Target, large ribosomal subunit protein uL13 from Candidatus Bathyarchaeota: MKAPEGFTVVDASGMIAGRLASLVAKRLLRGEEIVVVNAEKAVLSGRRKSRVKEVKEFWEVVGRANPARGPKHPHSPRSFLRDMVWGMLPRDKPRGREAFRRLKVYEGVPETLSDVSFEKLPEASAEKLRHGYVSLGEVCEELGWRKKA

Starting design, a 74-residue minibinder: DDDRLDAIARRVRAELRAAGHRRGFPYVFQLYDIIELMESGDEVDPPELLSVAEGADAERVRAIIERVIEEESQ

Predicted complex (target, then binder):
Amino acid sequence: MKAPEGFTVVDASGMIAGRLASLVAKRLLRGEEIVVVNAEKAVLSGRRKSRVKEVKEFWEVVGRANPARGPKHPHSPRSFLRDMVWGMLPRDKPRGREAFRRLKVYEGVPETLSDVSFEKLPEASAEKLRHGYVSLGEVCEELGWRKKA
Amino acid sequence: DDDRLDAIARRVRAELRAAGHRRGFPYVFQLYDIIELMESGDEVDPPELLSVAEGADAERVRAIIERVIEEESQ
């Protein structure tokens, strides 16, 4: 079972978002190029209602931001995971910034990767959580992410 | 129970702020995951700990979380 040459593909399905981000950050610092797929299927610990409430409260201030107001907050599972990884890198050093450039994150699986074996990270499995969990996709849908019918 | 997890997280955040540390990033959710992992006996690495408190010593962050978990268990 081999990743395609030049990068490793990691499957976020059923993985605890924070632990996954930490494991990915460590490997990026070692020089690995990493693609994360199925970002919307990563999970946050806690109940859906509680986690959604926290995100909605945070986003209500930002969702009406003037374009000149500066940095944007994540609106998608992709951006959510990227921000988590970024928060775990030594951002004030070139090596941290270079490590972050080696990361790509996708929602779902890009067609170009359909034939590739994906790595699961058992250390991040949501089976460890005792209090239930909610997916990033579910949380982001409440904020208007792509799943509108 | 979410109530207990919320109480631990709230205390940890308050103690880190009182010690003069900024929040590590805007997402409180990593702290919740860290608390559950530490309670289950999993090792939590320094970058995970530092994600909740910028500029902090990772061992100080760990000590605060461990103490609050223990106190909330009793």

The site combines a hydrophobic patch (target Leu44, Val55, Phe80, Met84 and Met88) with polar loops around Ser45 and His131 and charged residues such as Arg19, Arg51 and Lys128. The binder lays its second helix across it, flanked by the first and third helices and connecting loops.

All structures and binding effects here come from computer modelling rather than measurement. Each variant is built on and compared with the template, the best design so far, which is initially the starting design.

Q: Is the predicted effect of E43L/E54Y on affinity enhancing, neutral or detrimental?

A: Detrimental. In the template, the backbone of binder Glu43 hydrogen-bonds to target Arg19, while binder Glu54 grazes target Arg91. With both loop acids replaced, the binder cannot be placed reliably, so no new contacts explain the loss.

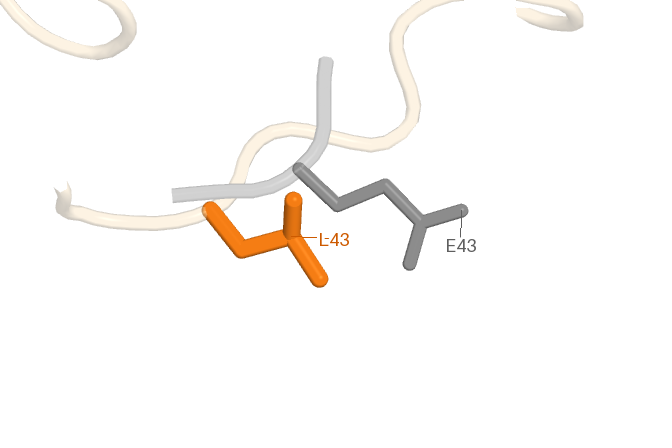
E43L laid onto the template's pose, with the old side chain gray and the new one orange; target residues, blue in other close-ups, are too distant to appear. Only one of the repeated predictions is pictured each time, with dashes for its possible hydrogen bonds; a bond that most other predictions lack is treated as absent in the text.

Q: Can L5Y/F29L be regarded as beneficial for engaging the target?

A: No, it is predicted to be inconsequential. On the binder's second helix, Leu29 keeps the phenylalanine's packing against target Leu44, Val55 and Phe80, though not Arg51, suggesting that the ring is dispensable. On the first helix, Leu5 only brushes the target, and Tyr5 finds no lasting contact. The template stays.

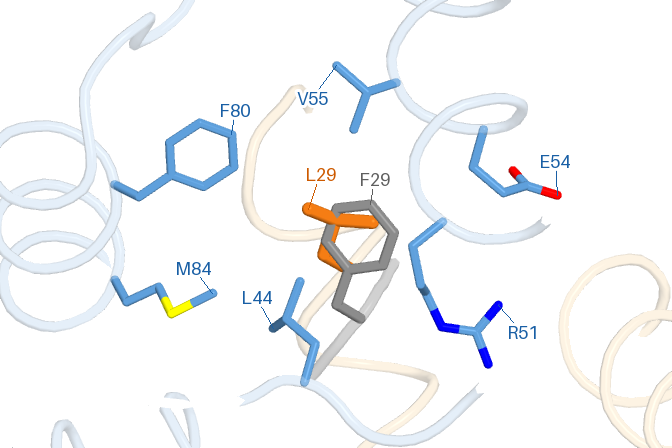
F29L among target Leu44, Arg51, Val55, Phe80 and Met84.

Q: Is this binder improved by Y32T/D42W?

A: It appears not; modelled binding hardly changes. Second-helix Tyr32 hydrogen-bonds to target Glu54, whereas Thr32 bonds to target Ser45 and Arg51, so one hydroxyl may stand in for another. In the following loop, Trp42 trades a salt bridge with target Lys128 for packing against it.

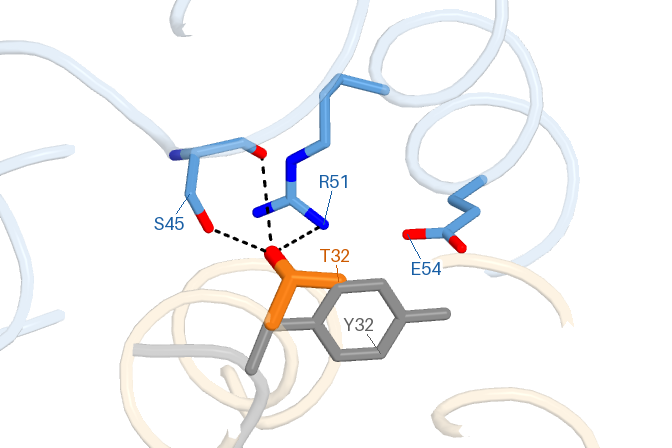
Y32T beside target Ser45, Arg51 and Glu54.

Q: Judge the D2S/E54D variant: does predicted binding drop?

A: No, it holds steady. On the first helix, Ser2 still rests against target Arg47 but loses the aspartate's hydrogen bond to its backbone. Binder Asp54 gives up a faint contact with target Arg91. Neither interaction seems essential.

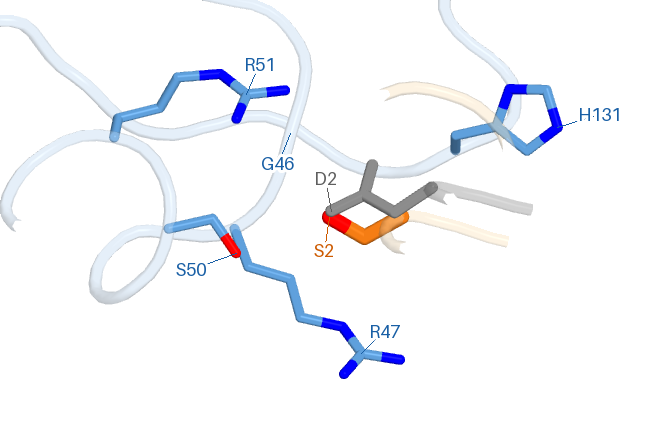
D2S near target Gly46, Arg47 and His131.

Q: Does D42Y/E43N reduce binding to the target?

A: Yes, the model says it does. The original loop residues provide a salt bridge to target Lys128 and a backbone hydrogen bond to target Arg19, and the variant has no dependable binding position. Removing two acids beside these basic residues may weaken electrostatic attraction.

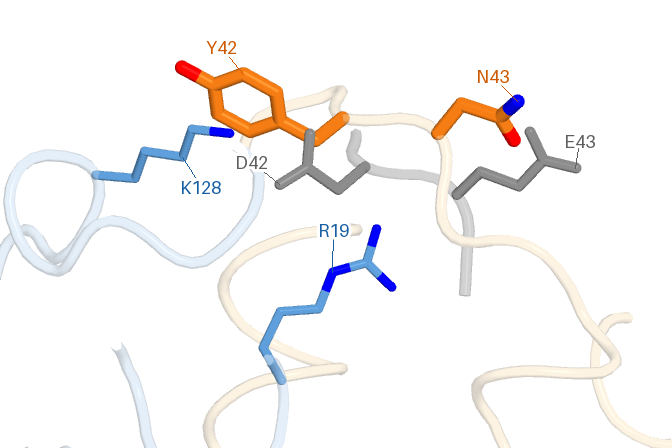
D42Y/E43N with target Arg19 and Lys128.

Q: Where does D6H/L37I/E54Q stand relative to the template in predicted binding?

A: Behind it. In the template, first-helix Asp6 pairs with target Arg51, second-helix Leu37 leans on target Arg19, and binder Glu54 skims target Arg91. Losing the acid at position 6 is a plausible cost, but the variant's placement is uncertain and no replacement is isolated.

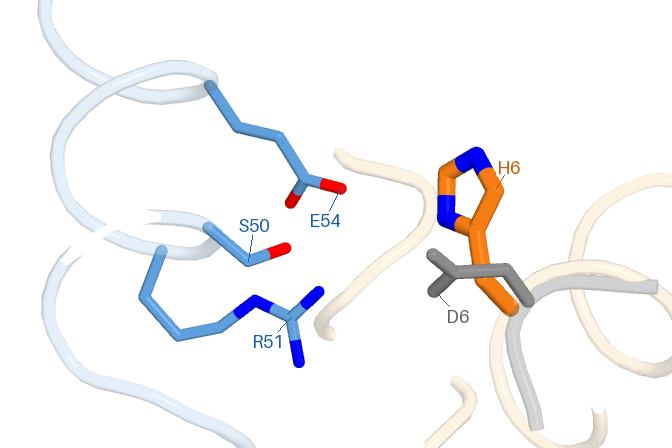
D6H laid onto the template's pose, near target Ser50, Arg51 and Glu54.

Q: Classify the computed effect of D2Q/F29Y on affinity: enhancing, neutral or detrimental?

A: Neutral. Binder Gln2 preserves the hydrogen bond to the backbone of target Arg47. Binder Tyr29 keeps the phenylalanine's packing and adds a hydrogen bond to the backbone of target Arg51, which may only repay the cost of taking its hydroxyl out of water.

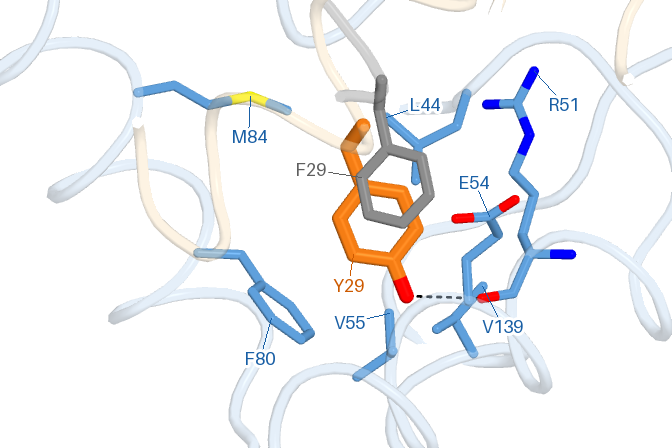
F29Y among target Leu44, Arg51, Val55 and Phe80.

Q: Can F29R/E54Y be considered beneficial for binding?

A: No, it is predicted to be detrimental. The model finds no convincing arrangement for the complex. Arginine probably suits the hydrophobic surroundings of binder Phe29 poorly, since burying a charge is costly. However, E54Y also appears in an earlier losing variant and may share the blame.

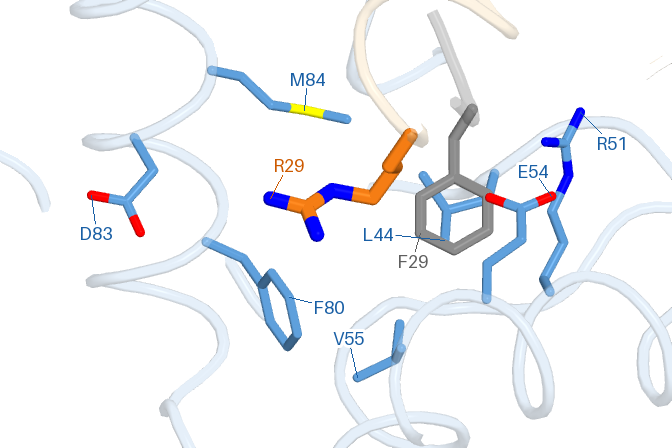
F29R with target Leu44, Arg51, Val55 and Phe80.

Q: Is the binder improved by P26N/E36D/D45E?

A: It appears so; predicted binding rises, and this variant becomes the template. Loop residue Asn26 touches target Met84 and hydrogen-bonds to its backbone, where proline has no stable contact. On the second helix, Glu36 bonds to target His131, whereas the shorter Asp36 bonds to target Ser45 and the backbones of Arg130 and His131. These gains may outweigh the salt bridge to target Lys26 lost with D45E, though the three effects cannot be separated.

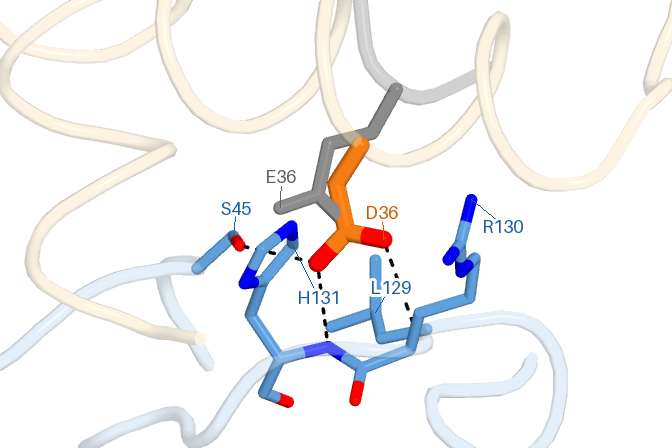
E36D against target Ser45, Leu129, Arg130 and His131.

Q: Judge F29L/Q30V: does modelled binding drop?

A: No, it climbs, and both replacements join the template. Binder Leu29 retains contact with target Leu44, Val55, Phe80 and Met84. Its neighbour Val30 meets target Gly18, Met84 and Met88 just as glutamine does, but a nonpolar side chain probably suits those methionines better. The earlier neutral variant containing F29L points toward Q30V, although the background differs. Binder Asp2 and Asp6 also gain salt bridges to target Arg47 and Arg51.

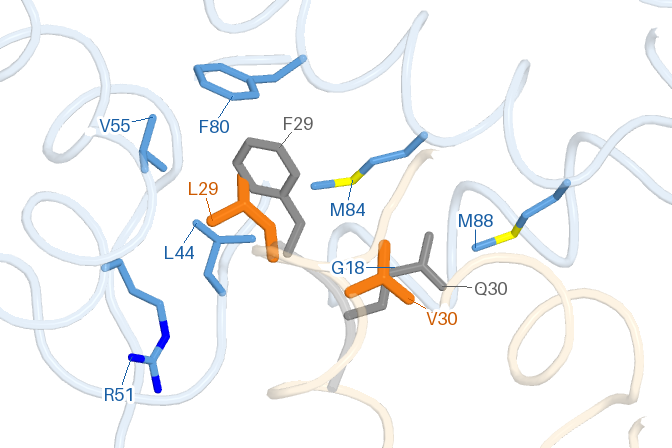
F29L/Q30V with target Gly18, Leu44, Val55, Phe80, Met84 and Met88.

Q: Does L5V/R23F/E48Y reduce predicted binding?

A: Yes, it reduces it. Binder Val5 keeps the leucine's contact with target His131 but no longer reaches Ser45. On the third helix, Tyr48 exchanges a salt bridge with target Arg19 for a hydrogen bond to its backbone, while loop position 23 remains marginal. Lost packing at position 5 or added bulk at 48 could be responsible.

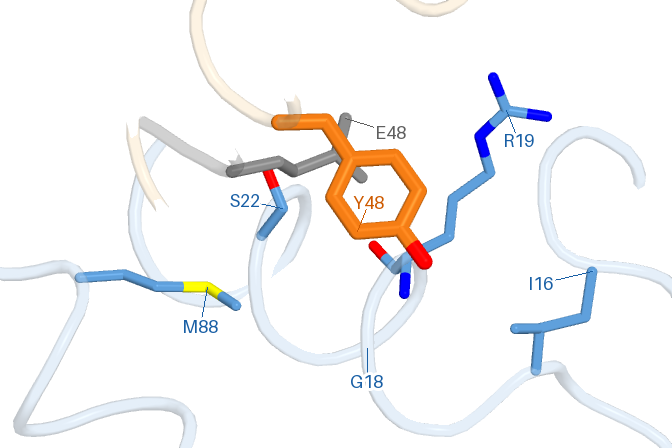
E48Y beside target Gly18, Arg19, Ser22 and Met88.

Q: Where does R13A/F25K stand against the template in computed binding?

A: Level with it. First-helix Ala13 loses the arginine's salt bridge to target Glu54. Loop residue Lys25 keeps the phenylalanine's contacts with target Asp83 and Trp86 but not Gly87 or Arg91. New hydrogen bonds from the binder's backbone to target Arg51 may compensate.

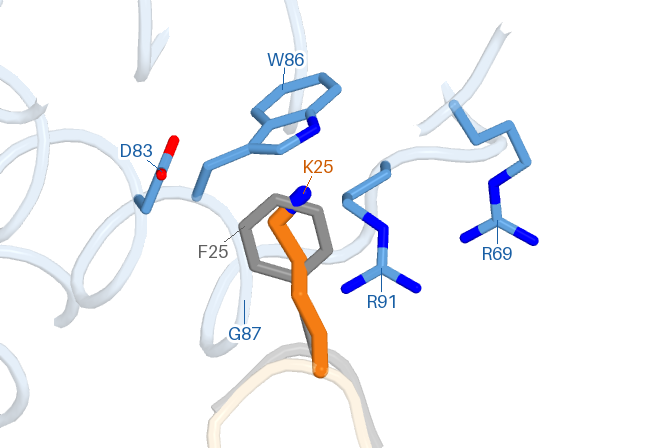
F25K near target Asp83, Trp86, Gly87 and Arg91.

Q: Is the expected effect of Y32F/E39P on affinity enhancing, neutral or detrimental?

A: Strongly detrimental. Binder Phe32 lacks the hydroxyl that bonds to target Glu54, and Pro39 replaces a residue that bonds to target His131. Proline may also distort the second helix. The predicted complex is too uncertain to distinguish these explanations.

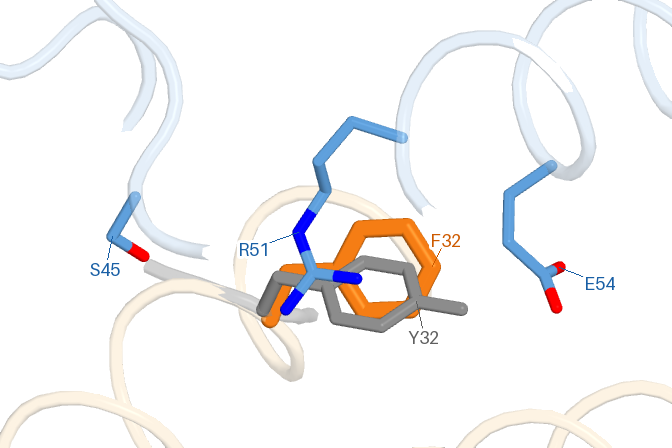
Y32F with target Ser45, Arg51 and Glu54.

Q: Can R13L/Y32F be regarded as beneficial for engaging the target?

A: No, it is predicted to be highly detrimental, and no reliable pose emerges. Both replacements remove polar partners of target Glu54. Because losing binder Arg13 is tolerated in R13A/F25K, suspicion falls on the missing hydroxyl of Tyr32, though Y32F is not tested alone.

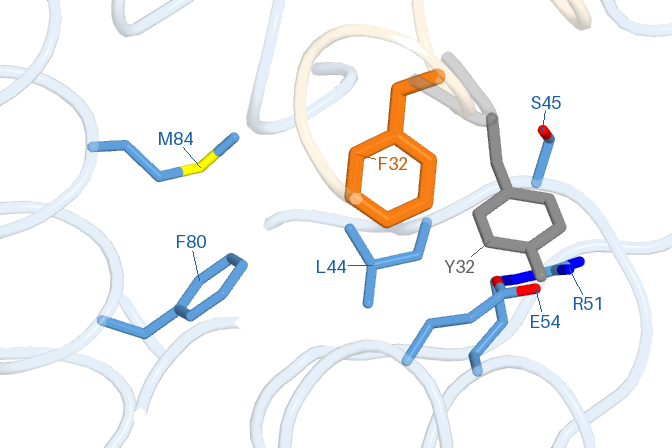
Y32F amid target Leu44, Ser45, Arg51, Glu54 and Phe80.

Q: Is this binder improved by L5F/F25R?

A: It appears so; computed binding strengthens, making this the new template. Binder Phe5 keeps the leucine's contacts with target Ser45 and His131 and extends to Gly46, plausibly covering these loops better. Binder Arg25 stays against target Trp86 and Gly87 but leaves Asp83 and sits near the like-charged Arg91, so its contacts offer no clear reason for the gain.

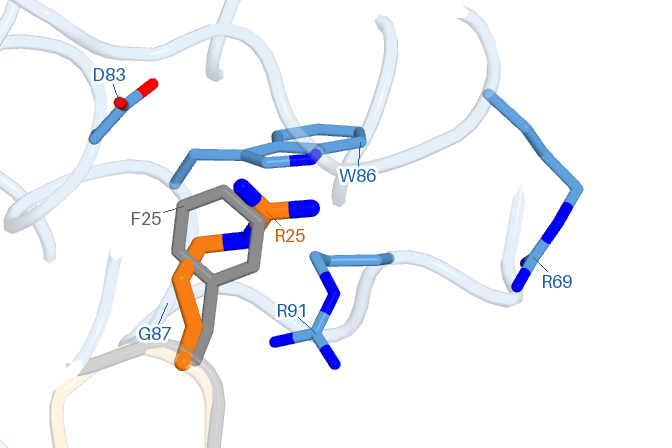
F25R near target Asp83, Trp86, Gly87 and Arg91.

Q: Judge the F5Q/R25V/S40W variant: does predicted binding drop?

A: Yes, it drops sharply. Binder Gln5 hydrogen-bonds to target Ser45 but packs less widely than phenylalanine, and Val25 touches target Asp83 instead of Trp86 and Gly87. On the second helix, Trp40 rests on target Arg130, forfeiting the serine's bond to the backbone of target Lys128. The bond from binder Tyr32 to target Glu54 also disappears, so several losses may add up.

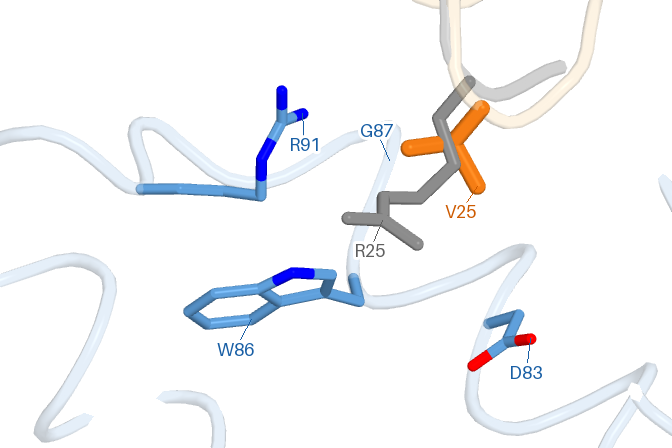
R25V with target Asp83, Trp86, Gly87 and Arg91.

Q: Does N26W/S51L reduce binding to the target?

A: Yes, by a large predicted margin. Binder Trp26 spreads over target Phe58, Phe80, Asp83 and Met84 but loses the asparagine's bond to the Met84 backbone, and binder Arg25 leaves target Trp86 and Gly87. Third-helix Leu51 touches target Met88 as serine does. The bulky ring may displace the binder's loop, a reminder that wider contact need not mean better fit.

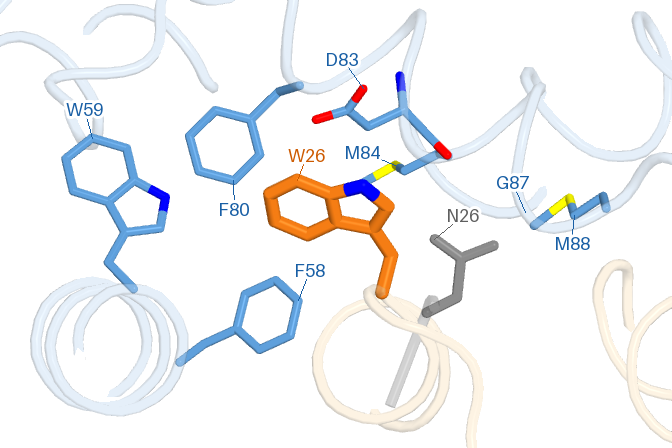
N26W among target Phe58, Phe80, Asp83 and Met84.

Q: Where does S40A/P47A stand relative to the template in modelled binding?

A: Behind it. Binder Ala40 touches target Arg130 but has no hydroxyl to bond with the backbone of target Lys128, a loss shared with S40W and a plausible cause. However, third-helix Ala47 also gives up proline's rigidity and light contact with target Met88, and binder Arg25 changes partners.

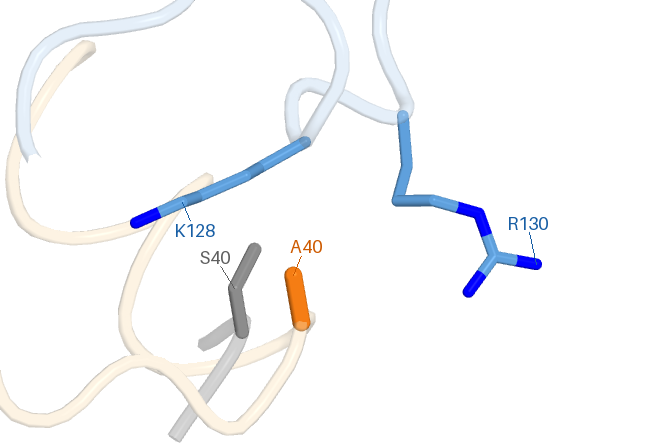
S40A beside target Lys128 and Arg130.

Q: Classify the predicted effect of D42E/E48M on affinity: enhancing, neutral or detrimental?

A: Neutral, so the template stays. Binder Glu42 preserves the aspartate's salt bridges to target Arg19 and Lys128. Binder Met48 loses the glutamate's bridge to target Arg19 but keeps its packing and adds target Gly18, which may offset the missing charge.

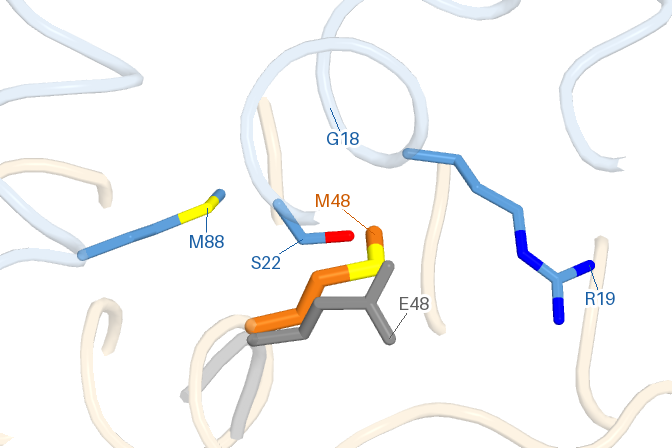
E48M with target Gly18, Arg19, Ser22 and Met88.

The best design overall carries L5F/F25R/P26N/F29L/Q30V/E36D/D45E. Its interface is confidently modelled, and it is predicted to bind far better than the starting design.

Final sequence: DDDRFDAIARRVRAELRAAGHRRGRNYVLVLYDIIDLMESGDEVEPPELLSVAEGADAERVRAIIERVIEEESQ

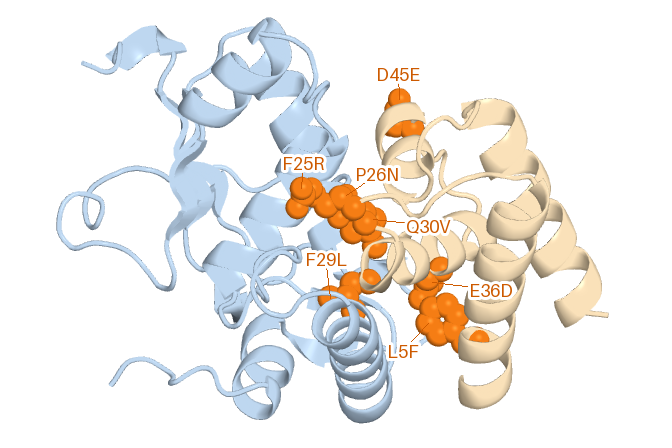
The final complex, with the target pale blue, the binder pale orange and side chains that differ from the start as orange spheres.

The predictions favor a second helix that combines a nonpolar centre with well-placed hydrogen bonds. Binder Leu29 and Val30 cover the hydrophobic patch, with phenylalanine or tyrosine also tolerated at 29. Binder Asp33 bonds to the backbones of target Gly18 and Ser45, while the short polar side chains of binder Asn26, Asp36 and Ser40 reach other backbone groups. Position 32 appears to need a hydroxyl, supplied by tyrosine or, in the starting background, threonine.

Around this core, the predictions favor phenylalanine at binder position 5, although a variant with tyrosine there shows no gain, and acids at 6, 42 and 43 near the target's basic residues. Positions 2, 13, 25 and 48 accept some changes. Since every variant combines replacements, these preferences remain inferences. With that caution, the predictions argue against a charge at 29, phenylalanine at 32, proline at 39, tryptophan at 26, losing the serine at 40, or stripping both acids from 42 and 43.